# Substitutions in a minibinder against the antirestriction protein ArdA

The target was the antirestriction protein ArdA from Bacillota.

Target sequence (possibly a single domain): MEECSVLIETTKSAEDKTSRWFDLPIDYELFRDLLGVEADSNDYQITDMKLPFAGDIVRTTSVRRLNKLYFAYTDLSPEVQQAYKELIPYCGGVEDLLQKSEEFLFYPECHNIMDVARYRLEHNIEFSALSEKGKKYFNLEAYAHELEEKGRYALCNNGMFKL

Starting minibinder sequence: GKEELAELFQKMRRTSARAAEAAQEASKAAGSEEALEDLRRFLQQVSAVVAKRTRIVLETEGLDLDDALEKFQYEVVLLLKAFQKLMRAR

The predicted pose of the binder on its target:
């Protein structure tokens, strides 16, 4: 399901030009054996890709760098991976997203700040101590307004994240 | 330094946890008793990689910590991909 691949071609003469698709992560020995160039050389370029973190990749990105980006992506939580396209614009790349997402809070299937407020009331021990009457008359709109005022929230396909 | 080493072990733990999560999801999707036994074996394999790579890190002077993390992640991810392929076949 989470298959990531790149098309890499050699930059040698046209007579020796070779290109191949590689699944990530790339094995350095296999790379050399198939393309005839070293992974730590400048003798190849990335010409196509099937992966979510294309924004972190340029034509001269090294094989080692590709593997590092792939490992950062696979280290993302499932909910962040699912929302990758919507979260990545807030970050400088997949590695930055990985670091920042350690502080994210995820509110599954919430569509607005009122849903987030409701979710927090349901899962917060402090609010669980309120009587049913206290919960019924709680000013949810004021609470939601404060949440939105004090934090940044992103609406994603799987819910909302507090950034 | 001591902080760099602690950071390395934290990142190794993160990769291990994510691999275990993904393996559990694949095992659940397969839904057989065989898949549960294979999951147990997979977790033992990841544990063995953790033990091996931790020993290398602690016993090697002047080790490039970025390289050490890369090698660890490579081994764990390959184990996971093989396990996921096995689960799809079940």
């Amino acid at each position: 399901m989470e298959e990531c691949s790149v098309l890499i071609e050699t930059t040698k003469s046209a007579e020796d030009k070779t290109s191949r698709w590689f699944d990530l992560p790339i094995d350095y020995e296999l790379f050399r054996d198939l393309l005839g160039v070293e992974a730590d050389s400048n003798d190849y370029q990335i010409t196509d890709m099937k992966l979510p973190f294309a924004g972190d990749i340029v034509r001269t990105t090294s094989v080692r760098r590709l593997n590092k980006l792939y490992f950062a992506y696979t280290d993302l939580s499932p909910e962040v991976q699912q929302a990758y396209k919507e979260l990545i614009p807030y970050c400088g790349g997949v590695e930055d997203l990985l670091q920042k997402s350690e502080e994210f809070l995820f509110y599954p299937e919430c569509h607005n700040i009122m849903d987030v407020a409701r979710y927090r009331l349901e899962h917060n021990i402090e609010f669980s101590a309120l009587s049913e009457k206290g919960k019924k008359y709680f000013n949810l709109e004021a609470y939601a307004h404060e949440l939105e005022e004090k934090g940044r929230y992103a609406l994603c396909n799987n819910g909302m994240f507090k950034l | 330094g001591k902080e760099e080493l602690a950071e390395l072990f934290q990142k190794m733990r993160r990769t291990s946890a994510r691999a275990a999560e993904a393996a559990q999801e694949a095992s659940k999707a397969a839904g057989s008793e065989e898949a549960l036994e294979d999951l147990r074996r997979f977790l033992q394999q990841v544990s063995a990689v953790v033990a091996k790579r931790t020993r290398i890190v602690l016993e090697t002077e002047g080790l490039d910590l970025d390289d050490a993390l890369e090698k660890f992640q490579y081994e764990v991810v390959l184990l996971l991909k093989a396990f996921q392929k096995l689960m799809r076949a079940r």

All structures and binding outcomes below were computed, and experiments might show otherwise.

## Trial 1

Phenylalanine was put in place of Tyr74, a residue in binder helix 3 that lay against target Pro25, Asp27 and Phe71. Checked in silico, it looked like a large upgrade and became the running best. The new ring kept those contacts and added target Ile26 and Asn67. Losing the hydroxyl probably let it settle more closely into this partly nonpolar patch.

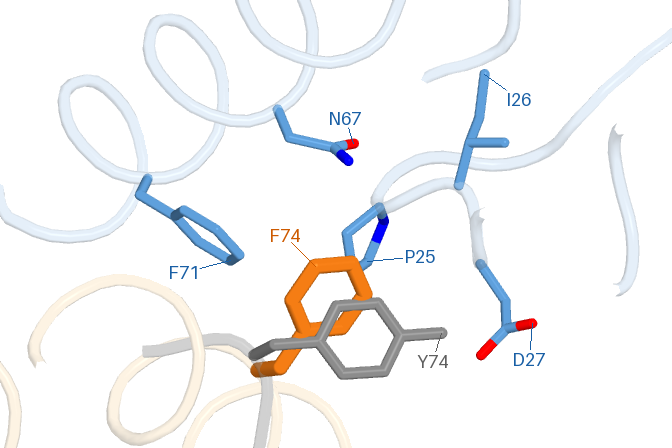
Phenylalanine (orange) in place of Tyr74 (gray), with target Pro25, Ile26, Asp27, Asn67 and Phe71 in blue. Throughout, dashed lines are the polar contacts of just the one model drawn; only those that persist from model to model count as bonds in the text.

## Trial 2

Histidine went in place of Arg14, tyrosine in place of Thr15 and tryptophan in place of Glu70. On the target, Arg14 had formed salt bridges with Asp75 and Glu102, Thr15 had hydrogen-bonded to Asp75, and Glu70 had engaged Tyr28 and Arg64. Once these substitutions were introduced, predicted binding became far weaker. No reliable pose emerged; lost polar pairings, added bulk or both may have been responsible.

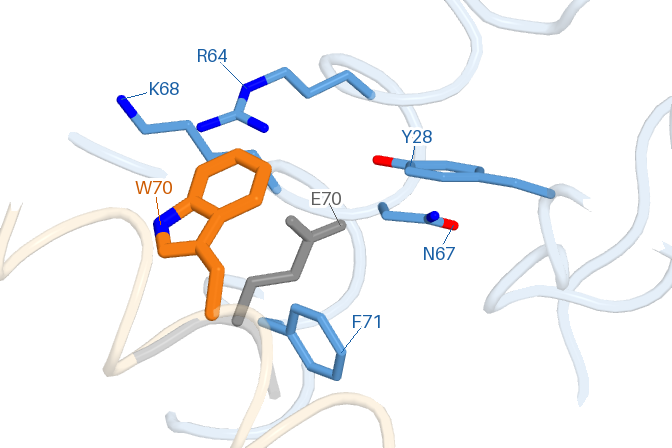
Tryptophan in place of Glu70, with target Tyr28, Arg64, Asn67, Lys68 and Phe71.

## Trial 3

The binder received asparagine in place of Asp66, phenylalanine in place of Asp67 and alanine in place of Arg88. Asp66 had no lasting partner, while Asp67 grazed target Arg64 and Arg88 grazed target Glu3. Swapped into the running best, the substitutions impaired modelled binding. Phe67 still only grazed Arg64, and the other two made no stable contact. Binder Phe74 and Leu80 lost target Asp27 and Met1, respectively, suggesting an indirect effect.

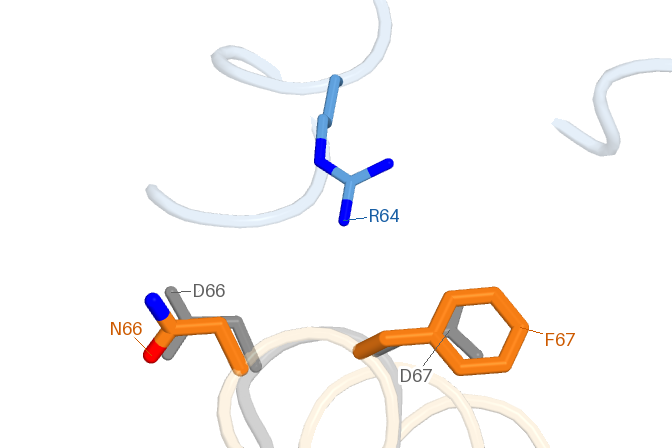
Phenylalanine in place of Asp67 and asparagine in place of Asp66, with target Arg64.

## Trial 4

Leucine was put in place of Glu25, serine in place of Glu70 and glutamine in place of Arg88. Only Glu70 had been firmly engaged, with target Tyr28 and Arg64. For this combination, predicted binding was essentially unaffected. Ser70 gave up both partners, but new salt bridges from binder Asp66 to target Lys68 and binder Asp67 to target Arg64 may have compensated.

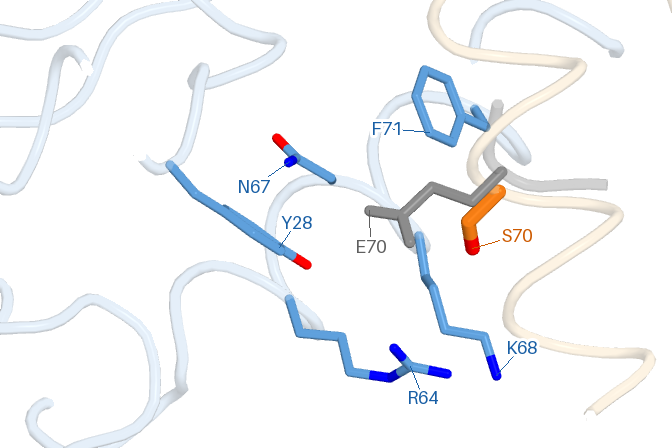
Serine in place of Glu70, with target Tyr28, Arg64, Lys68 and Phe71.

## Trial 5

Histidine went in place of Thr15, methionine in place of Arg18 and phenylalanine in place of Lys81. The original residues had hydrogen-bonded to the target at Asp75, the Asp75 backbone and the Leu24 backbone, respectively. Given these substitutions, binding was expected to be greatly diminished. The binder could not be placed with confidence, perhaps because methionine and phenylalanine side chains cannot donate hydrogen bonds.

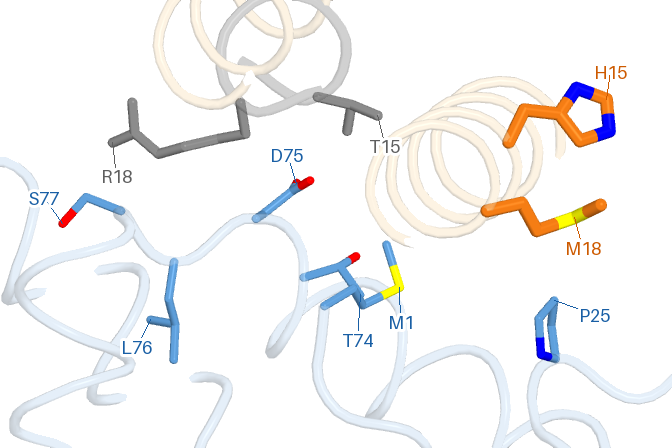
Methionine in place of Arg18 and histidine in place of Thr15, overlaid on the earlier pose with target Thr74, Asp75, Leu76 and Ser77.

## Trial 6

A variant with histidine in place of Gln73, which rested on target Phe71, was built from the running best. It was predicted to be neither stronger nor weaker. His73 kept that contact and hydrogen-bonded to target Asp75, a gain possibly offset by reduced packing at binder Arg14 and Phe74.

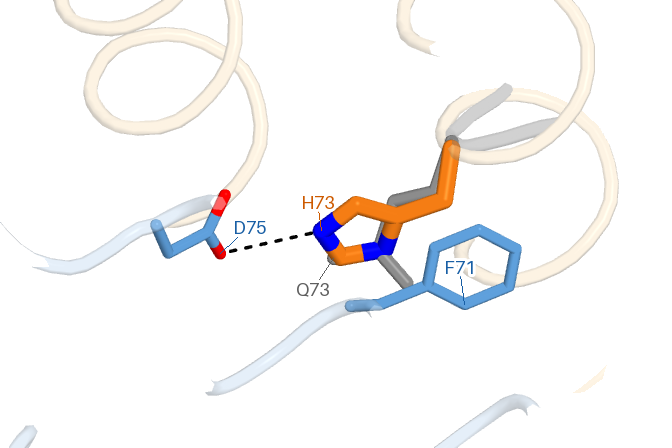
Histidine in place of Gln73, with target Phe71 and Asp75.

## Trial 7

Phenylalanine was tried in place of Leu78, which touched target Pro25. In silico, this looked like a wash. The larger side chain found no stable contact, and binder Phe74 and Val77 lost some packing, suggesting that the leucine contact was dispensable.

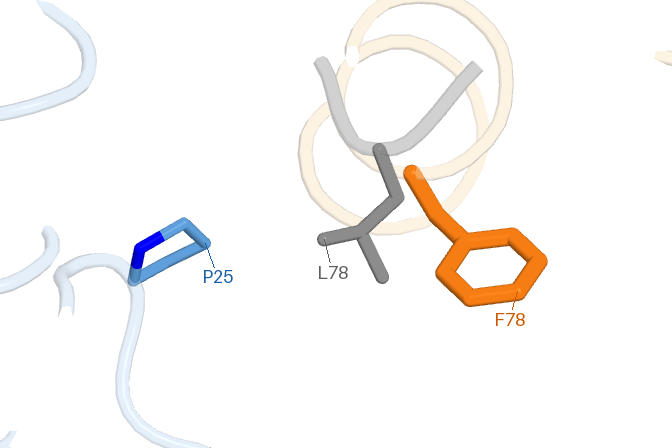
Phenylalanine in place of Leu78, with target Pro25.

## Trial 8

Leucine went in place of Asp67, which only brushed target Arg64. Once it was introduced, the modelled binder became neither tighter nor weaker. Leu67 remained just as peripheral, while binder Glu70 gained packing against target Arg64 and lost its hydrogen bond to target Tyr28.

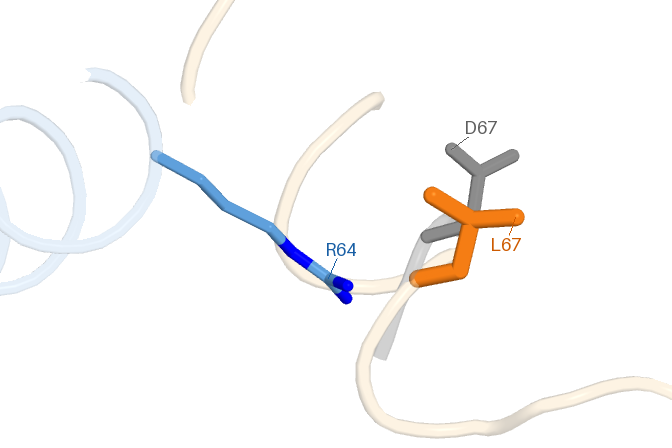
Leucine in place of Asp67, with target Arg64.

## Trial 9

Arginine was put in place of both Gln10 and Glu25, and isoleucine in place of Val77. Gln10 had skimmed target Glu102, Glu25 had no steady partner, and Val77 had touched target Pro25, Tyr70 and Phe71. Swapped into the running best, the substitutions boosted predicted binding, and all were carried forward. Arg10 formed a salt bridge with Glu102, Arg25 lay against target Pro78, and Ile77 retained only Phe71. A more positive helix 1 plausibly suited this acidic surface, although no substitution was tested alone.

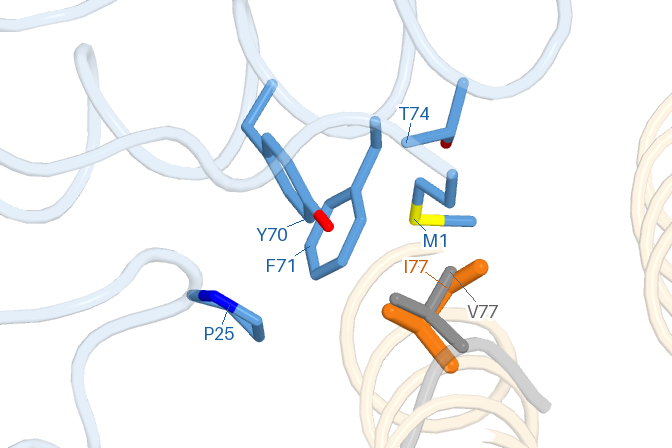
Isoleucine in place of Val77, with target Met1, Pro25, Tyr70, Phe71 and Thr74.

## Trial 10

Lysine was tried in place of Leu86, which had no regular contact with the target. With this substitution, computed binding was essentially unaffected. Lys86 also stayed clear of the target, which probably explained the tolerance.

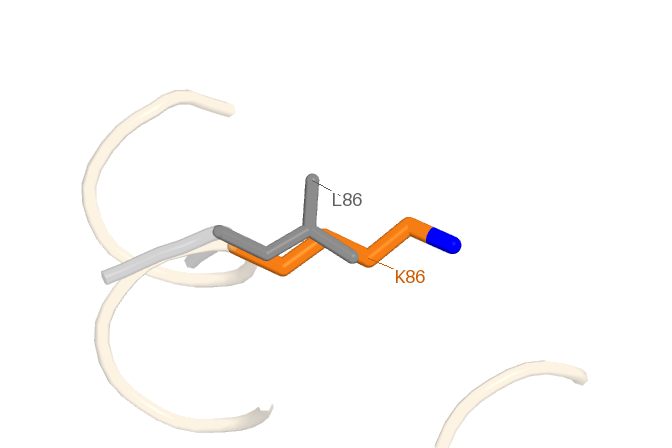
Lysine in place of Leu86, with no target residue near enough to draw.

## Trial 11

Methionine went in place of Gln84, which lay against target Met1. Given this substitution, binding was expected to be about unaltered. Met84 kept the same partner, while binder Glu70 and Phe74 lost some packing. A more hydrophobic side chain apparently offered no net benefit here.

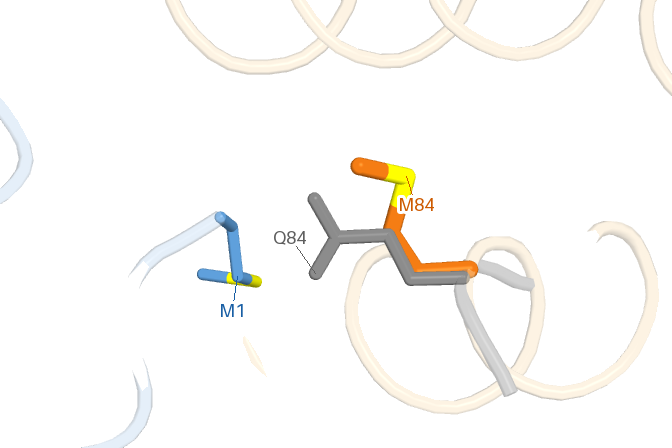
Methionine in place of Gln84, with target Met1.

## Trial 12

A variant was built from the running best with lysine in place of Arg14 and alanine in place of both Arg18 and Leu78. On the target, Arg14 had reached Asp75, Leu98 and Glu102, Arg18 had spanned Asp75 to Ser77, and Leu78 had touched Pro25. The variant was predicted to be the weaker binder. Lys14 and Ala18 merely rested against Asp75, without the earlier salt bridges or backbone hydrogen bond, and Ala78 lost contact. The arginines' reach and hydrogen bonding were probably missed, though the effects were not separated.

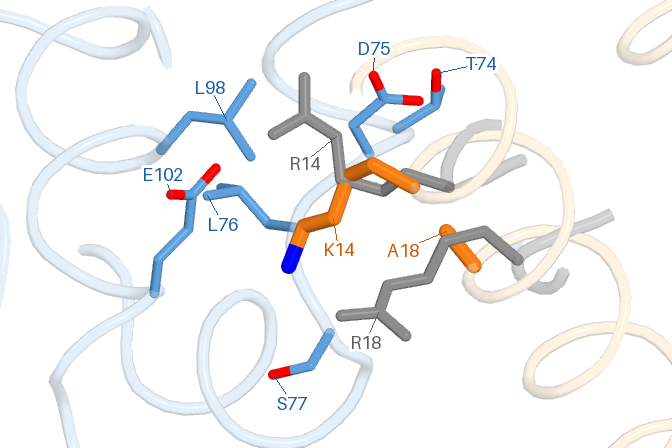
Alanine in place of Arg18 and lysine in place of Arg14, with target Asp75, Leu76, Ser77, Leu98 and Glu102.

## Trial 13

Valine went in place of both Arg18 and Ile77, and glutamate in place of Lys81. Arg18 and Lys81 had hydrogen-bonded to the target backbone, and Ile77 had touched target Phe71. Checked in silico, the combination looked like a large downgrade. It gave no dependable pose. Because valine had been tolerated at position 77 earlier, the loss of the basic hydrogen-bond donors seemed the likelier cause.

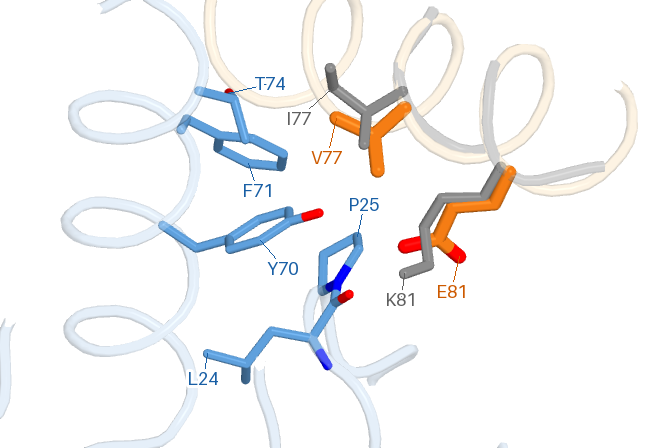
Valine in place of Ile77 and glutamate in place of Lys81, overlaid on the earlier pose with target Leu24, Pro25, Tyr70 and Phe71.

## Trial 14

Asparagine was put in place of Arg18, which lay along target Asp75, Leu76 and Ser77 and hydrogen-bonded to the Asp75 backbone. Once it was introduced, predicted binding became weaker. Asn18 kept the hydrogen bond but lost the packing, and binder Glu21 came near the like-charged target Glu79. The hydrogen bond alone apparently could not stand in for arginine's length and charge.

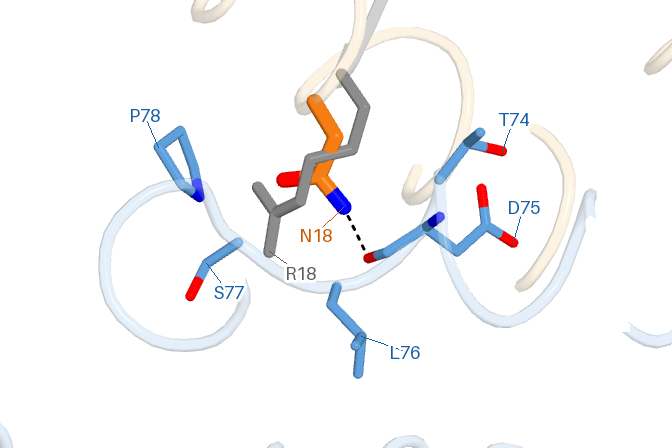
Asparagine in place of Arg18, with target Thr74 through Pro78.

## Trial 15

Threonine went in place of Arg14, aspartate in place of Glu70 and glutamate in place of Lys81. On the target, Arg14 had paired with Asp75 and Glu102, Glu70 with Tyr28 and Arg64, and Lys81 with the Leu24 backbone. Swapped into the running best, these substitutions severely impaired modelled binding. No trustworthy pose was found, possibly because a more negative binder was poorly matched to the acidic site.

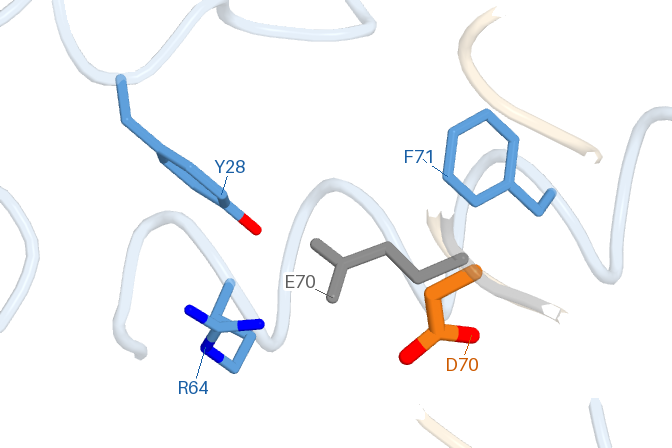
Aspartate in place of Glu70, overlaid on the earlier pose with target Tyr28, Arg64 and Phe71.

## Trial 16

Serine was tried in place of Gln84, the neighbour of target Met1. In this case, predicted binding was essentially unaffected. The shorter side chain scarcely reached Met1, implying that this contact contributed little.

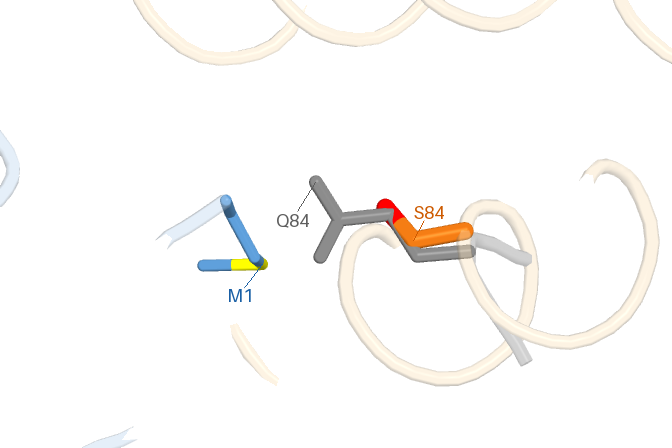
Serine in place of Gln84, with target Met1.

## Trial 17

Leucine went in place of Arg18, which ran along target Asp75 to Ser77 and bonded to the backbone there. Given this substitution, binding was expected to be sharply diminished. Leu18 touched only Asp75, and binder Arg14 exchanged its salt bridges for a hydrogen bond to that residue's backbone. A branched nonpolar side chain seemed ill suited to this polar site, although the contacts did not explain why it fared worse than the alanine-containing variant.

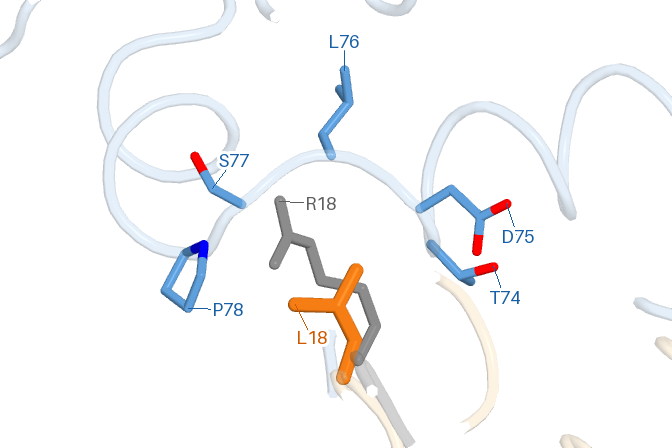
Leucine in place of Arg18, with target Thr74 through Pro78.

## Trial 18

A variant with glutamate in place of Arg88, which by then formed a salt bridge with target Glu3, was built from the running best. It was computed to be neither stronger nor weaker. Glu88 made no lasting contact, so the bridge, perhaps exposed to solvent, appeared expendable.

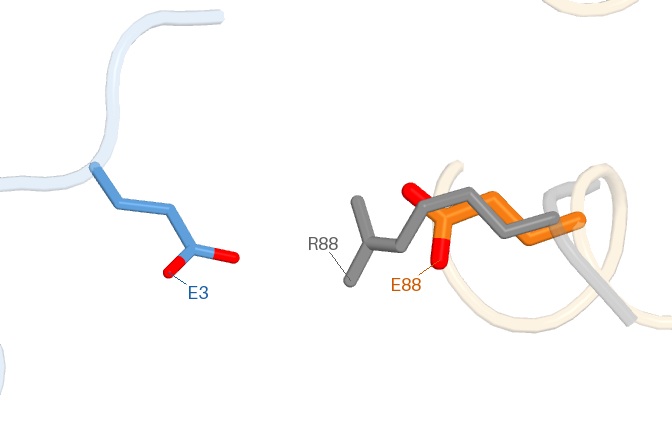
Glutamate in place of Arg88, with target Glu3.

## The overall best design

The best design came from trial 9 and was predicted to bind far better than the start. It carried arginine in place of Gln10 and Glu25, phenylalanine in place of Tyr74 and isoleucine in place of Val77.

Final sequence: GKEELAELFRKMRRTSARAAEAAQRASKAAGSEEALEDLRRFLQQVSAVVAKRTRIVLETEGLDLDDALEKFQFEVILLLKAFQKLMRAR

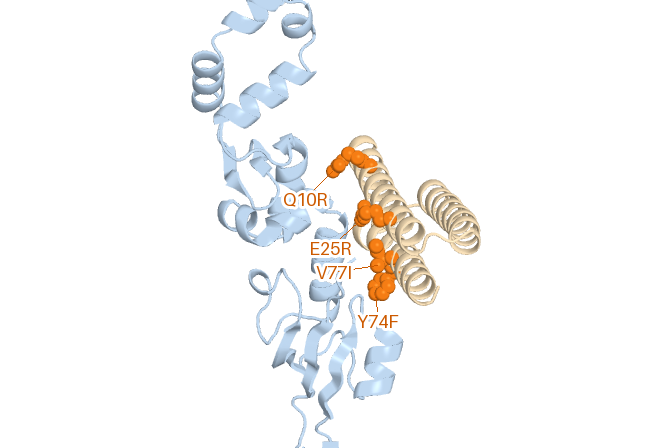
The final complex, with the target in pale blue, the binder in pale orange and the substituted side chains as orange spheres.

## What the target wants from a binder

On binder helix 3, the predictions favored phenylalanine over tyrosine at position 74, against target Pro25, Ile26 and Phe71. This was the only gain traced to a single substitution. On helix 1, they favored long, positive side chains. Arg18 was the best supported, combining a backbone hydrogen bond with packing along target Asp75 to Ser77. Arg14, bridging target Asp75 and Glu102, was supported only by combined substitutions, as were binder Arg10, Thr15 and Arg25, and Ile77 and Lys81 on helix 3.

Binder positions 67, 73, 78, 84, 86 and 88 tolerated the single substitutions tried, without benefit. The predictions disfavored shorter or nonpolar residues at position 18, and combinations that removed Arg14 or Lys81, including those that put glutamate where Lys81 had donated a hydrogen bond to the target backbone.